# Substitutions in a minibinder against a release factor-like protein

The target was a peptide chain release factor-like protein from Planctomycetota, or possibly one domain of it.

Target sequence: MPDETLHPAALSKRELLTQCESRRQRRSGPGGQHRNKVETAVVFTHTPTGIQGEASERRSQEQNRKVALFRLRVNLAIGSRRTIDLAKQEPSELWQARCKNRRIAVNSEHDDFPAVLAEALDVLAACGWDAKEATEFLAFSASQLTKLLQAEPRAFTELNRQREARGLSRLR

Starting binder sequence: METPEERRRRIARRLIDAVRELRRSGSPEARRRAREAYEEFHREAKRMSQEEQKALRAELASGGVTPNDLVDISARYVRRR

A model of the two together, with the target as the first chain:
């Protein structure tokens, strides 16, 4: 089987971080702040796109890094398109493992969700945002496509924005 | 000695020129040059403030280089099984 490229949201954590920079951020107020680990906000910036993910609500920097990276992957999935060649490629191994009986099994909090979302959006883009063509390539149903994108409302909004720009009707 | 603004403009110009060449020719040599320009951009952007990075990306955009161009240039290959 030939090699293929991956969307940044589908990279391993190690590989994605090679494309990112990270910063720690501290919020301060008029009364000063406590010097404990609660002040350890984390911001990742994906250098190619400038897209960021951040978290500050967890107790440790390690937990905030995990949340920030997940958010970055979702933001990348929505905000950037990888060019794919539908004639030479087929659905990823991850897609095939998650897609059975024309249904895609992933919830929006699962670690696989950003990669699955990115693949759906990349295929849609390659199909000119035609839902029928994209679902035929991905071997699942139009209702499942809608369900997947509605699990991240910003992705559903992006779908309809792109369709409207091309004179296509909005999907529900 | 090069000022920060001059360095930023040089980095942006190099990447803009490389992407335009890649679009025109599609050759392996053009792709190699684009990846080299991207690697310099990536290395230098890590040392810039958030404001400087925004200015750099705005300059890339004015030259017609989109974030998606850079995603495609930086893409990682994987083996299919």
């Amino acid at each position: 089987m030939p090699d293929e490229t991956l969307h940044p949201a589908a990279l391993s954590k190690r590989e994605l971080l090679t494309q990112c920079e990270s910063r720690r951020q501290r919020r301060s107020g008029p009364g000063g702040q406590h010097r404990n680990k609660v002040e350890t906000a984390v911001v990742f910036t994906h250098t190619p796109t400038g897209i960021q993910g951040e978290a500050s609500e967890r107790r440790s920097q390690e937990q905030n890094r995990k949340v920030a990276l997940f958010r970055l992957r979702v933001n990348l999935a929505i905000g950037s398109r990888r060019t794919i060649d539908l004639a030479k490629q087929e659905p990823s191994e991850l897609w095939q493992a998650r897609c059975k009986n024309r249904r895609i099994a992933v919830n929006s909090e699962h670690d696989d969700f950003p990669a699955v979302l990115a693949e759906a959006l990349d295929v849609l883009a390659a199909c000119g945002w035609d839902a029928k063509e994209a679902t035929e390539f991905l071997a699942f149903s139009a209702s499942q496509l809608t369900k997947l994108l509605q699990a991240e409302p910003r992705a559903f909004t992006e779908l309809n924005r792109q369709r409207e720009a091309r004179g296509l009707s909005r999907l529900r | 000695m090069e000022t920060p603004e001059e360095r930023r403009r040089r980095i942006a110009r190099r990447l803009i020129d490389a992407v335009r060449e890649l679009r025109r020719s599609g050759s392996p040599e053009a792709r190699r040059r684009a990846r080299e320009a991207y690697e310099e951009f990536h290395r230098e952007a890590k040392r810039m403030s958030q404001e400087e990075q925004k200015a750099l990306r705005a300059e890339l955009a004015s030259g017609g280089v989109t974030p998606n161009d850079l995603v495609d240039i930086s893409a990682r290959y994987v083996r299919r099984r």

All structures and effects on binding described here were predicted by computation, and none was measured in a laboratory.

## 1. L70H

The starting design served as the first reference. In its fourth helix, L70 rested against target P48, and this mutant replaced the leucine with histidine.

It ranked far worse, and the binder could no longer be placed on the target with confidence. A proline ring offers a nonpolar surface, which probably suited leucine much better than a polar imidazole.

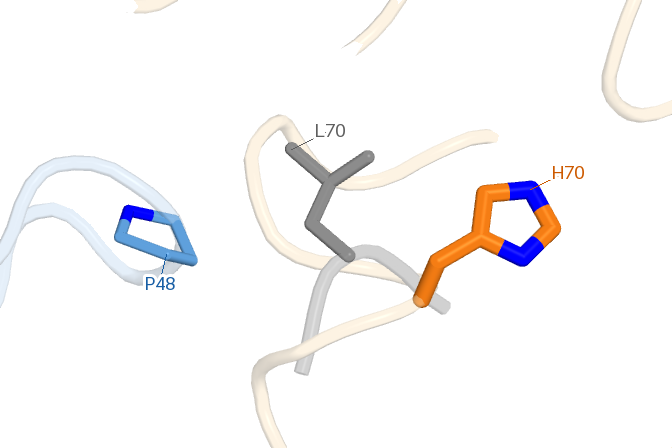
L70H near target P48, with the mutant laid onto the reference pose, the old side chain in gray, the new one in orange and the target residue in blue. The close-ups each come from a single predicted structure, whose polar contacts are dashed; the text goes by what most predictions agree on, which may be fewer bonds.

## 2. V71Y + V78L

Two valines in binder helix 4 changed together. V71 had touched target P8 and R82, while V78 lay against target E4 and L6 and shared a backbone hydrogen bond with E4.

The pair was predicted to be beneficial and became the reference. In a shifted pose, Y71 reached target T5, P8, L11, Q19, H46, P48 and R82 and hydrogen-bonded to the backbone of L6. L78 also paired its backbone with L6. Binder N68 gained a hydrogen bond to target R82, and binder D72 traded its hydrogen bonds with target T83 for a salt bridge to R82. Tyrosine plausibly filled space that valine had left open, though this mutant alone could not separate the two substitutions.

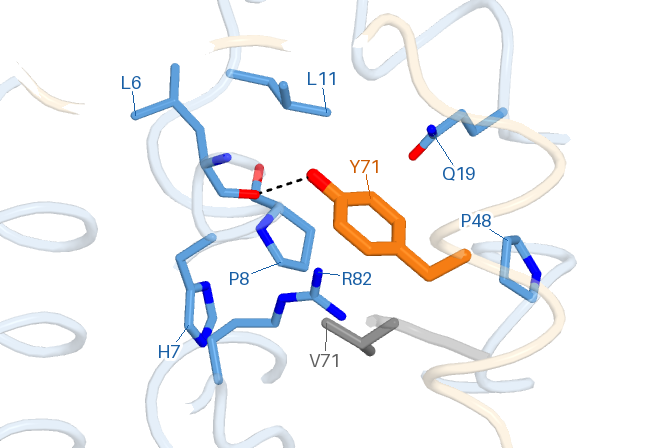
V71Y among target L6, H7, P8, L11, Q19, P48 and R82.

## 3. D72A

Alanine replaced D72, the helix 4 aspartate now paired with target R82. The mutant ranked worse than the reference. A72 made no lasting contact with the target, so the loss of the salt bridge was the likely cost.

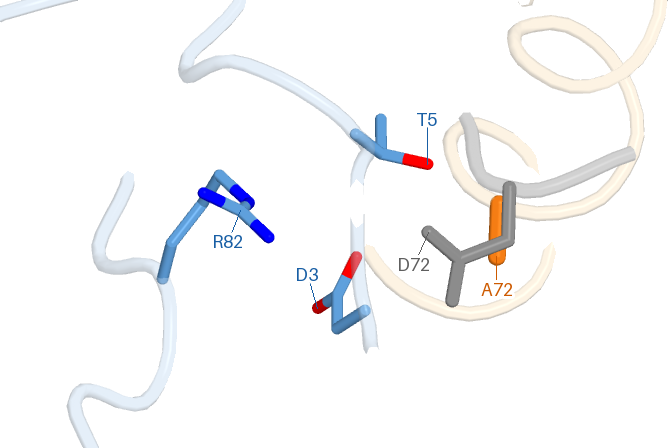
D72A with target D3, T5 and R82.

## 4. S74A

Binder S74, also in helix 4, formed a hydrogen bond with target Q19. Changing it to alanine gave a mutant that ranked better, and the substitution was carried forward.

A74 sat against Q19, while contacts from binder Y38 to target T47 and from binder R79 to target E4 disappeared. Alanine favors a helix more than serine does and is easier to shield from water, which may have outweighed the lost hydrogen bond.

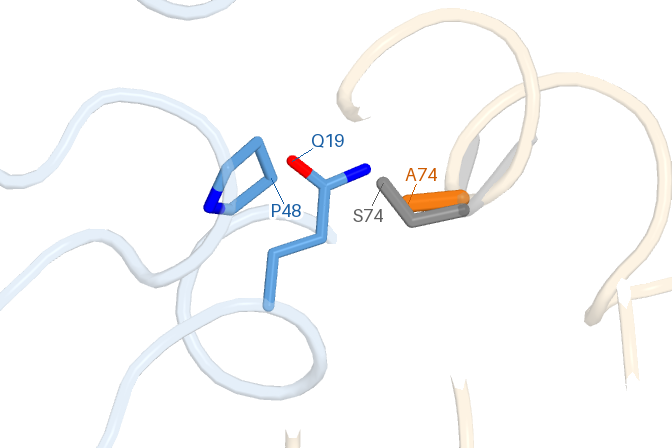
S74A beside target Q19 and P48.

## 5. R57Y

From binder helix 3, R57 hydrogen-bonded to the backbone of target T47 and P48 and leaned on G50. Tyrosine in its place was predicted to be strongly deleterious.

Y57 kept the T47 bond and the G50 contact, but not the bond to P48. Although some contacts formed elsewhere, binder F41 lost its packing on target T47, and binder H42 lost both its hydrogen bond to T47 and its packing on Q19. A rigid ring may have been unable to meet this target loop without unsettling helix 2.

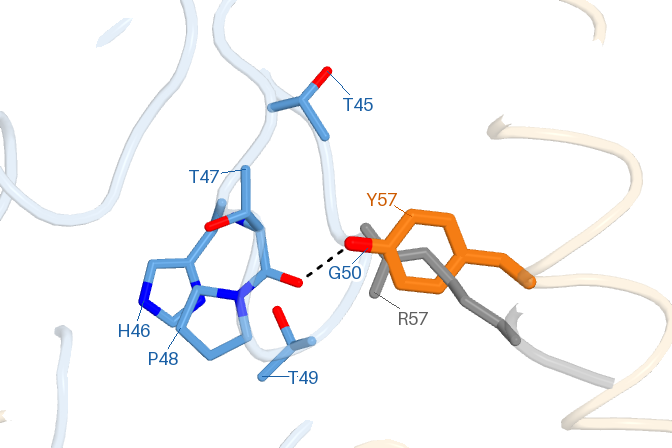
R57Y along the target stretch from T45 to G50.

## 6. K46R

Arginine replaced K46, a helix 2 lysine that lay against target E21. The prediction was neutral, and the reference kept its lysine. R46 touched E21 just as K46 had, suggesting that either long, positive side chain suited a spot next to glutamate.

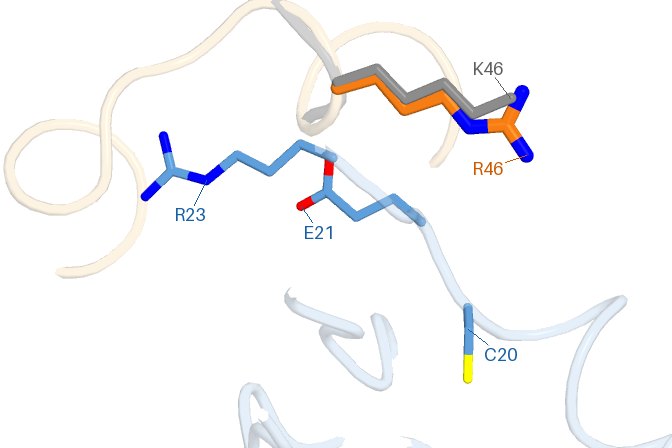
K46R near target C20, E21 and R23.

## 7. A75G

A75 in binder helix 4 only grazed target T5 and Q19. With glycine there, the design ranked about the same, and the substitution was not kept. G75 still brushed Q19, so the alanine methyl group apparently added little to the interface.

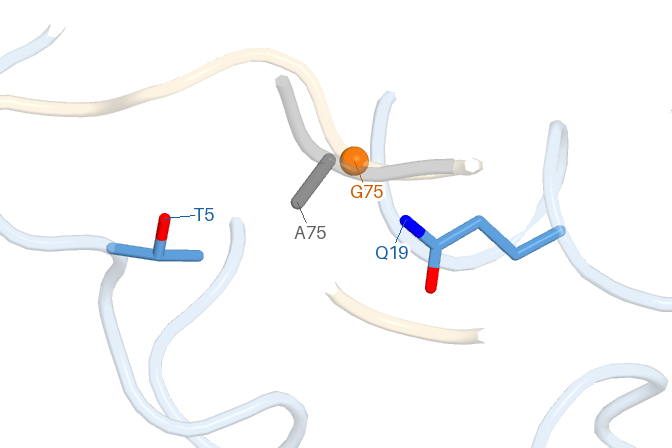
A75G with target T5 and Q19.

## 8. Y71V

This mutant returned binder position 71 to valine, removing the tyrosine that spanned the target surface from T5 and L11 to H46 and R82.

It ranked worse. V71 reached only target P8, P48 and R82, and had no hydroxyl to offer the L6 backbone. Because binder L78 stayed in place, the comparison showed that tyrosine made its own predicted contribution, probably through its reach and its hydrogen bond.

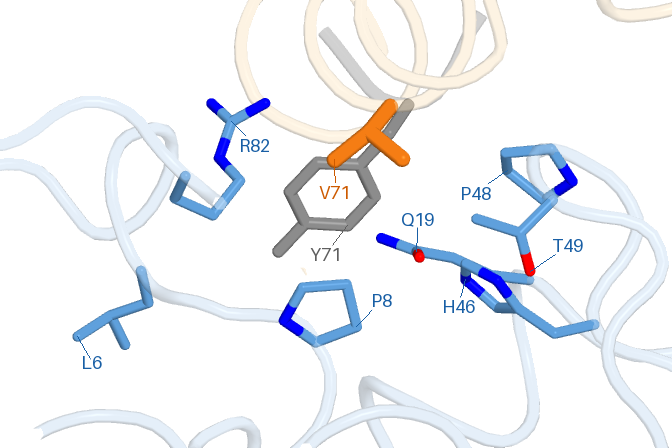
Y71V among target L6, P8, Q19, H46, P48, T49 and R82.

## 9. K46Y

Binder K46, still resting on target E21, was next changed to tyrosine. The resulting design ranked far worse than the reference.

The binder moved to a different pose, in which Y46 had no consistent partner. Given that arginine had been tolerated, the position seemed to need positive charge, flexibility or both, and tyrosine supplied neither.

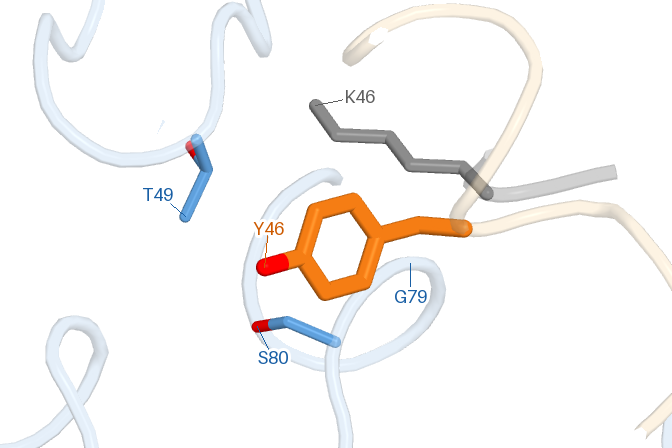
K46Y with target T49, G79 and S80, the reference binder laid onto the mutant's pose.

## 10. Q53R

In helix 3, Q53 made a hydrogen bond to target E21. Substituting arginine was predicted to be neutral, so glutamine stayed.

R53 formed a salt bridge with E21 but also came close to the positive charge of target R23, and binder R57 lost contact with target G50. The new attraction and repulsion may have roughly cancelled.

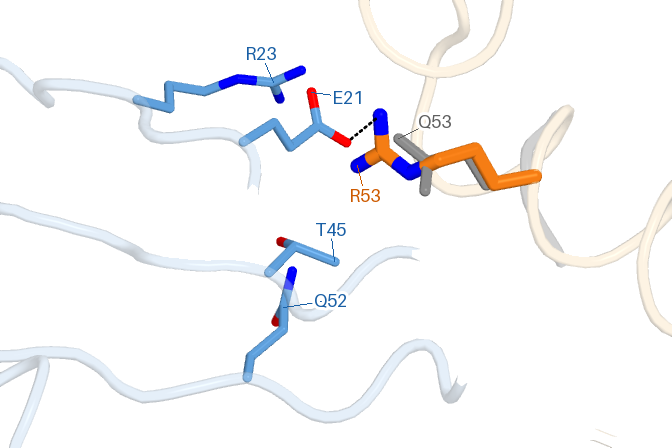
Q53R facing target E21, R23, T45 and Q52.

## 11. A45I

Isoleucine replaced A45 of binder helix 2, whose backbone had hydrogen-bonded to target R23. This mutant ranked better and took over as the reference.

I45 made only glancing contact with target E21 and T47, and the backbone bonds from binder positions 45 and 48 to R23 were gone. These contacts did not explain the gain.

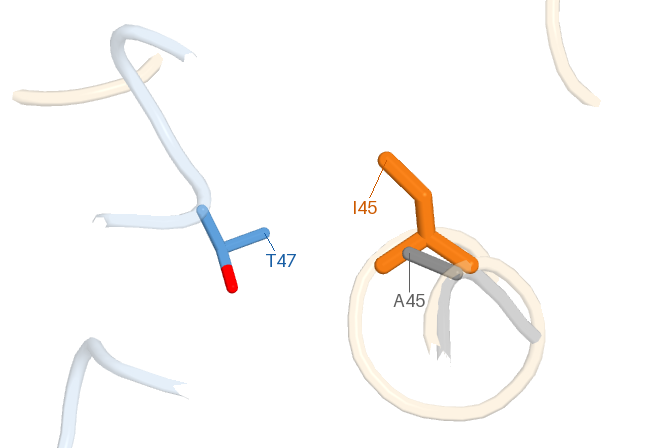
A45I beside target T47.

## 12. D72L

Binder D72, the salt-bridge partner of target R82, was changed to leucine, which has a similar shape but no charge. The substitution was predicted to be deleterious.

L72 settled against target T5. Meanwhile, binder N68 lost its bond to the backbone of target R81, and binder Y71 lost contact with target H46. A new nonpolar contact apparently could not make up for the charge pair.

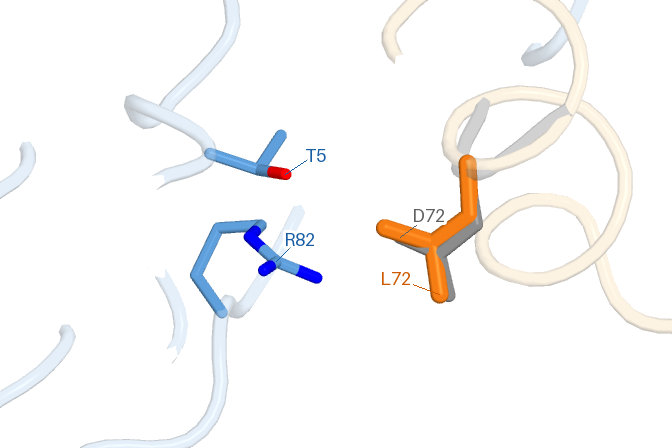
D72L with target T5 and R82.

## 13. L78M

By this stage L78, at the end of binder helix 4, no longer held a persistent contact with the target. Methionine there left the ranking essentially unchanged and was not adopted.

M78 found no regular partner either, although binder R76 gained a salt bridge to target D3. The position seemed to matter little in this reference.

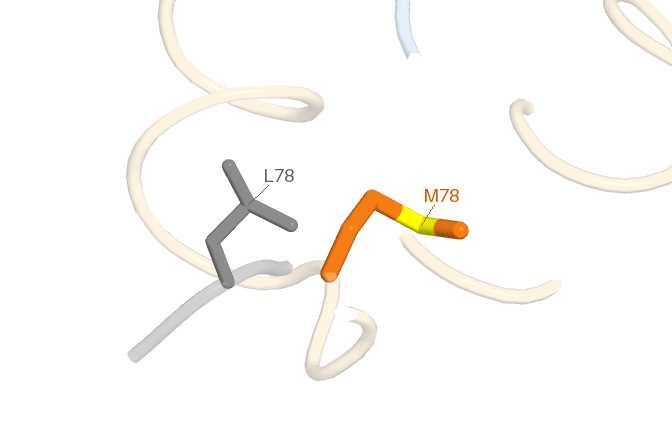
L78M with the reference binder laid onto the mutant's pose and no target residue near enough to draw.

## 14. H42W

H42 in binder helix 2 touched target Q19 and T47 and hydrogen-bonded to the latter. The tryptophan mutant ranked worse.

W42 kept both neighbors and added target C20, but lacked the hydrogen bond. Binder Y38 and Y71 also came away from target P48, as did binder K46 from target E21. The larger ring may have wedged the surrounding surfaces apart.

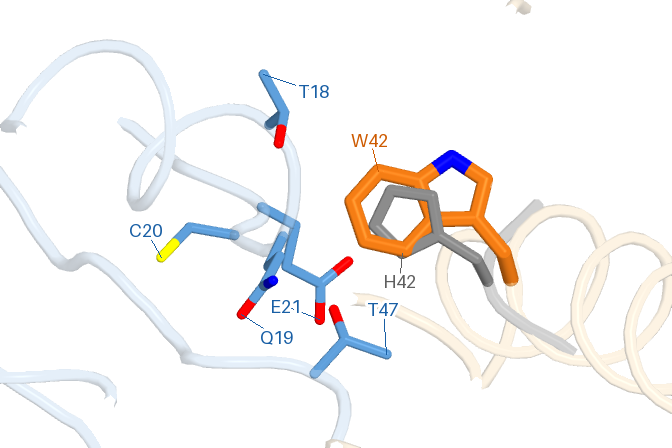
H42W next to target T18, Q19, C20, E21 and T47.

## 15. Q53E + R57L

Both of these substitutions fell in binder helix 3. Q53 had hydrogen-bonded to target E21, and R57 had bonded to the target T47 backbone while lying against G50. Together they were predicted to be highly deleterious.

The pose shifted, with E53 forming a salt bridge to target R23 and hydrogen bonds to T45 and Q52, and L57 touching G50 and Q52. However, binder Y38 and F41 lost their packing on target P48 and T47, and binder H42 lost its bond to T47. Leucine's side chain cannot donate a hydrogen bond to that loop, and glutamate may have been repelled by E21. Either substitution, or both, could have been responsible.

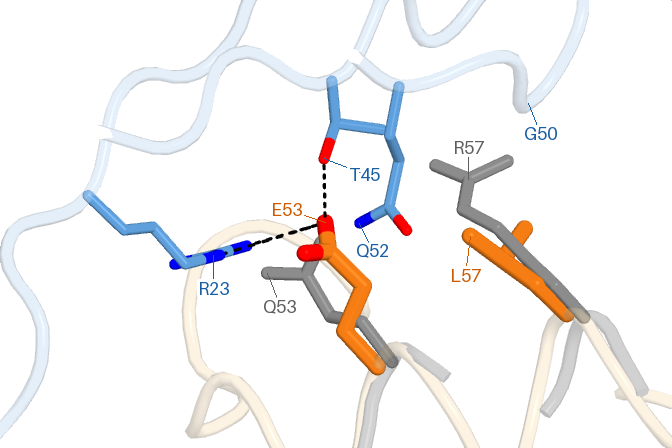
Q53E + R57L with target R23, T45, G50 and Q52, the reference binder laid onto the mutant's pose.

## 16. Y71D

Aspartate replaced binder Y71, whose neighbors included target P8, L11, H46 and P48 and which bonded to the L6 backbone. The mutant ranked far worse, and no reliable pose emerged.

Valine had shown the cost of a smaller side chain here. Aspartate probably added the penalty of burying a charge in a partly nonpolar site, even with target R82 nearby.

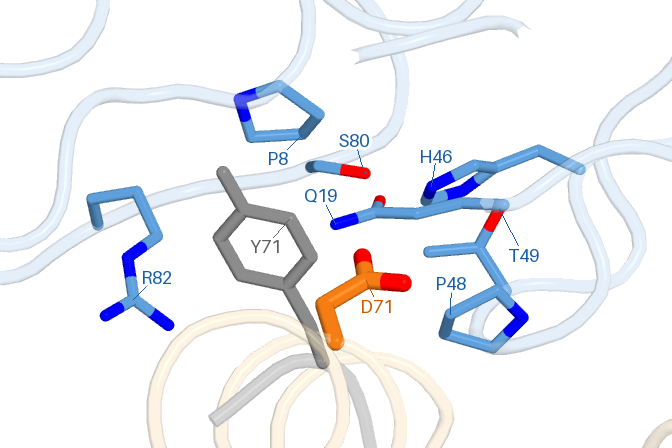
Y71D laid onto the reference pose among target P8, Q19, H46, P48, T49, S80 and R82.

## 17. D72Y

Tyrosine took the place of binder D72, which was paired with target R82 in the reference. The prediction was deleterious.

Y72 lay against target D3. Binder N68 lost its hydrogen bond to R82, and binder Y71 no longer touched target H46 or R82. Small, aliphatic and aromatic replacements had now all ranked worse, pointing to the negative charge as the useful feature.

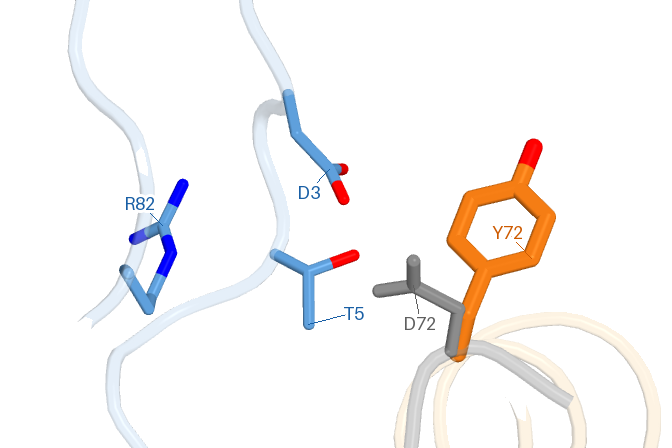
D72Y with target D3, T5 and R82.

## The final design and what the target favors

The best design was the mutant from step 11, carrying A45I + V71Y + S74A + V78L. It ranked far better than the start, and its interface was predicted with confidence.

Final binder sequence: METPEERRRRIARRLIDAVRELRRSGSPEARRRAREAYEEFHREIKRMSQEEQKALRAELASGGVTPNDLYDIAARYLRRR

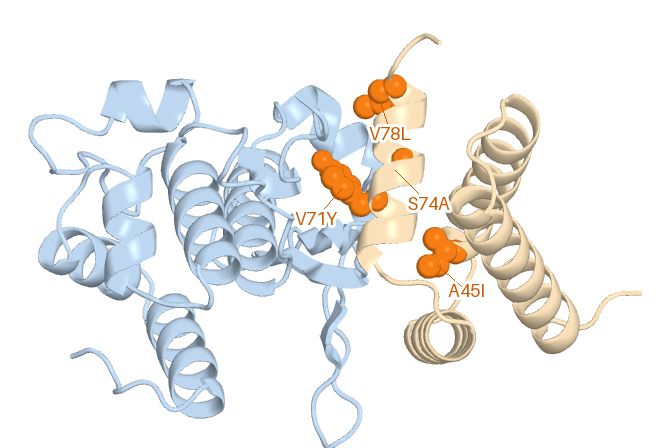
The final complex, with the target in pale blue, the binder in pale orange and the side chains that differ from the start as orange spheres.

The predictions favored an interface built around binder helix 4. That meant nonpolar leucine at 70 against target P48, tyrosine at 71 spanning the site around target P8 and H46, aspartate at 72 paired with target R82, and alanine over serine at 74 beside target Q19.

Helices 2 and 3 held the target loop from T47 to G50 through binder Y38, F41, H42 and R57, with histidine preferred to tryptophan at 42 and arginine to tyrosine at 57. Near target E21, the predictions accepted lysine or arginine at binder position 46 and glutamine or arginine at 53, and preferred isoleucine to alanine at 45 for no clear reason. Binder positions 75 and 78 tolerated the single substitutions tried.

They argued against histidine at 70, a small or negatively charged residue at 71, an uncharged one at 72, and bulky aromatic replacements at 42, 46 or 57. Mutants that gained new contacts while losing the hydrogen bond from binder H42 to target T47 consistently ranked worse.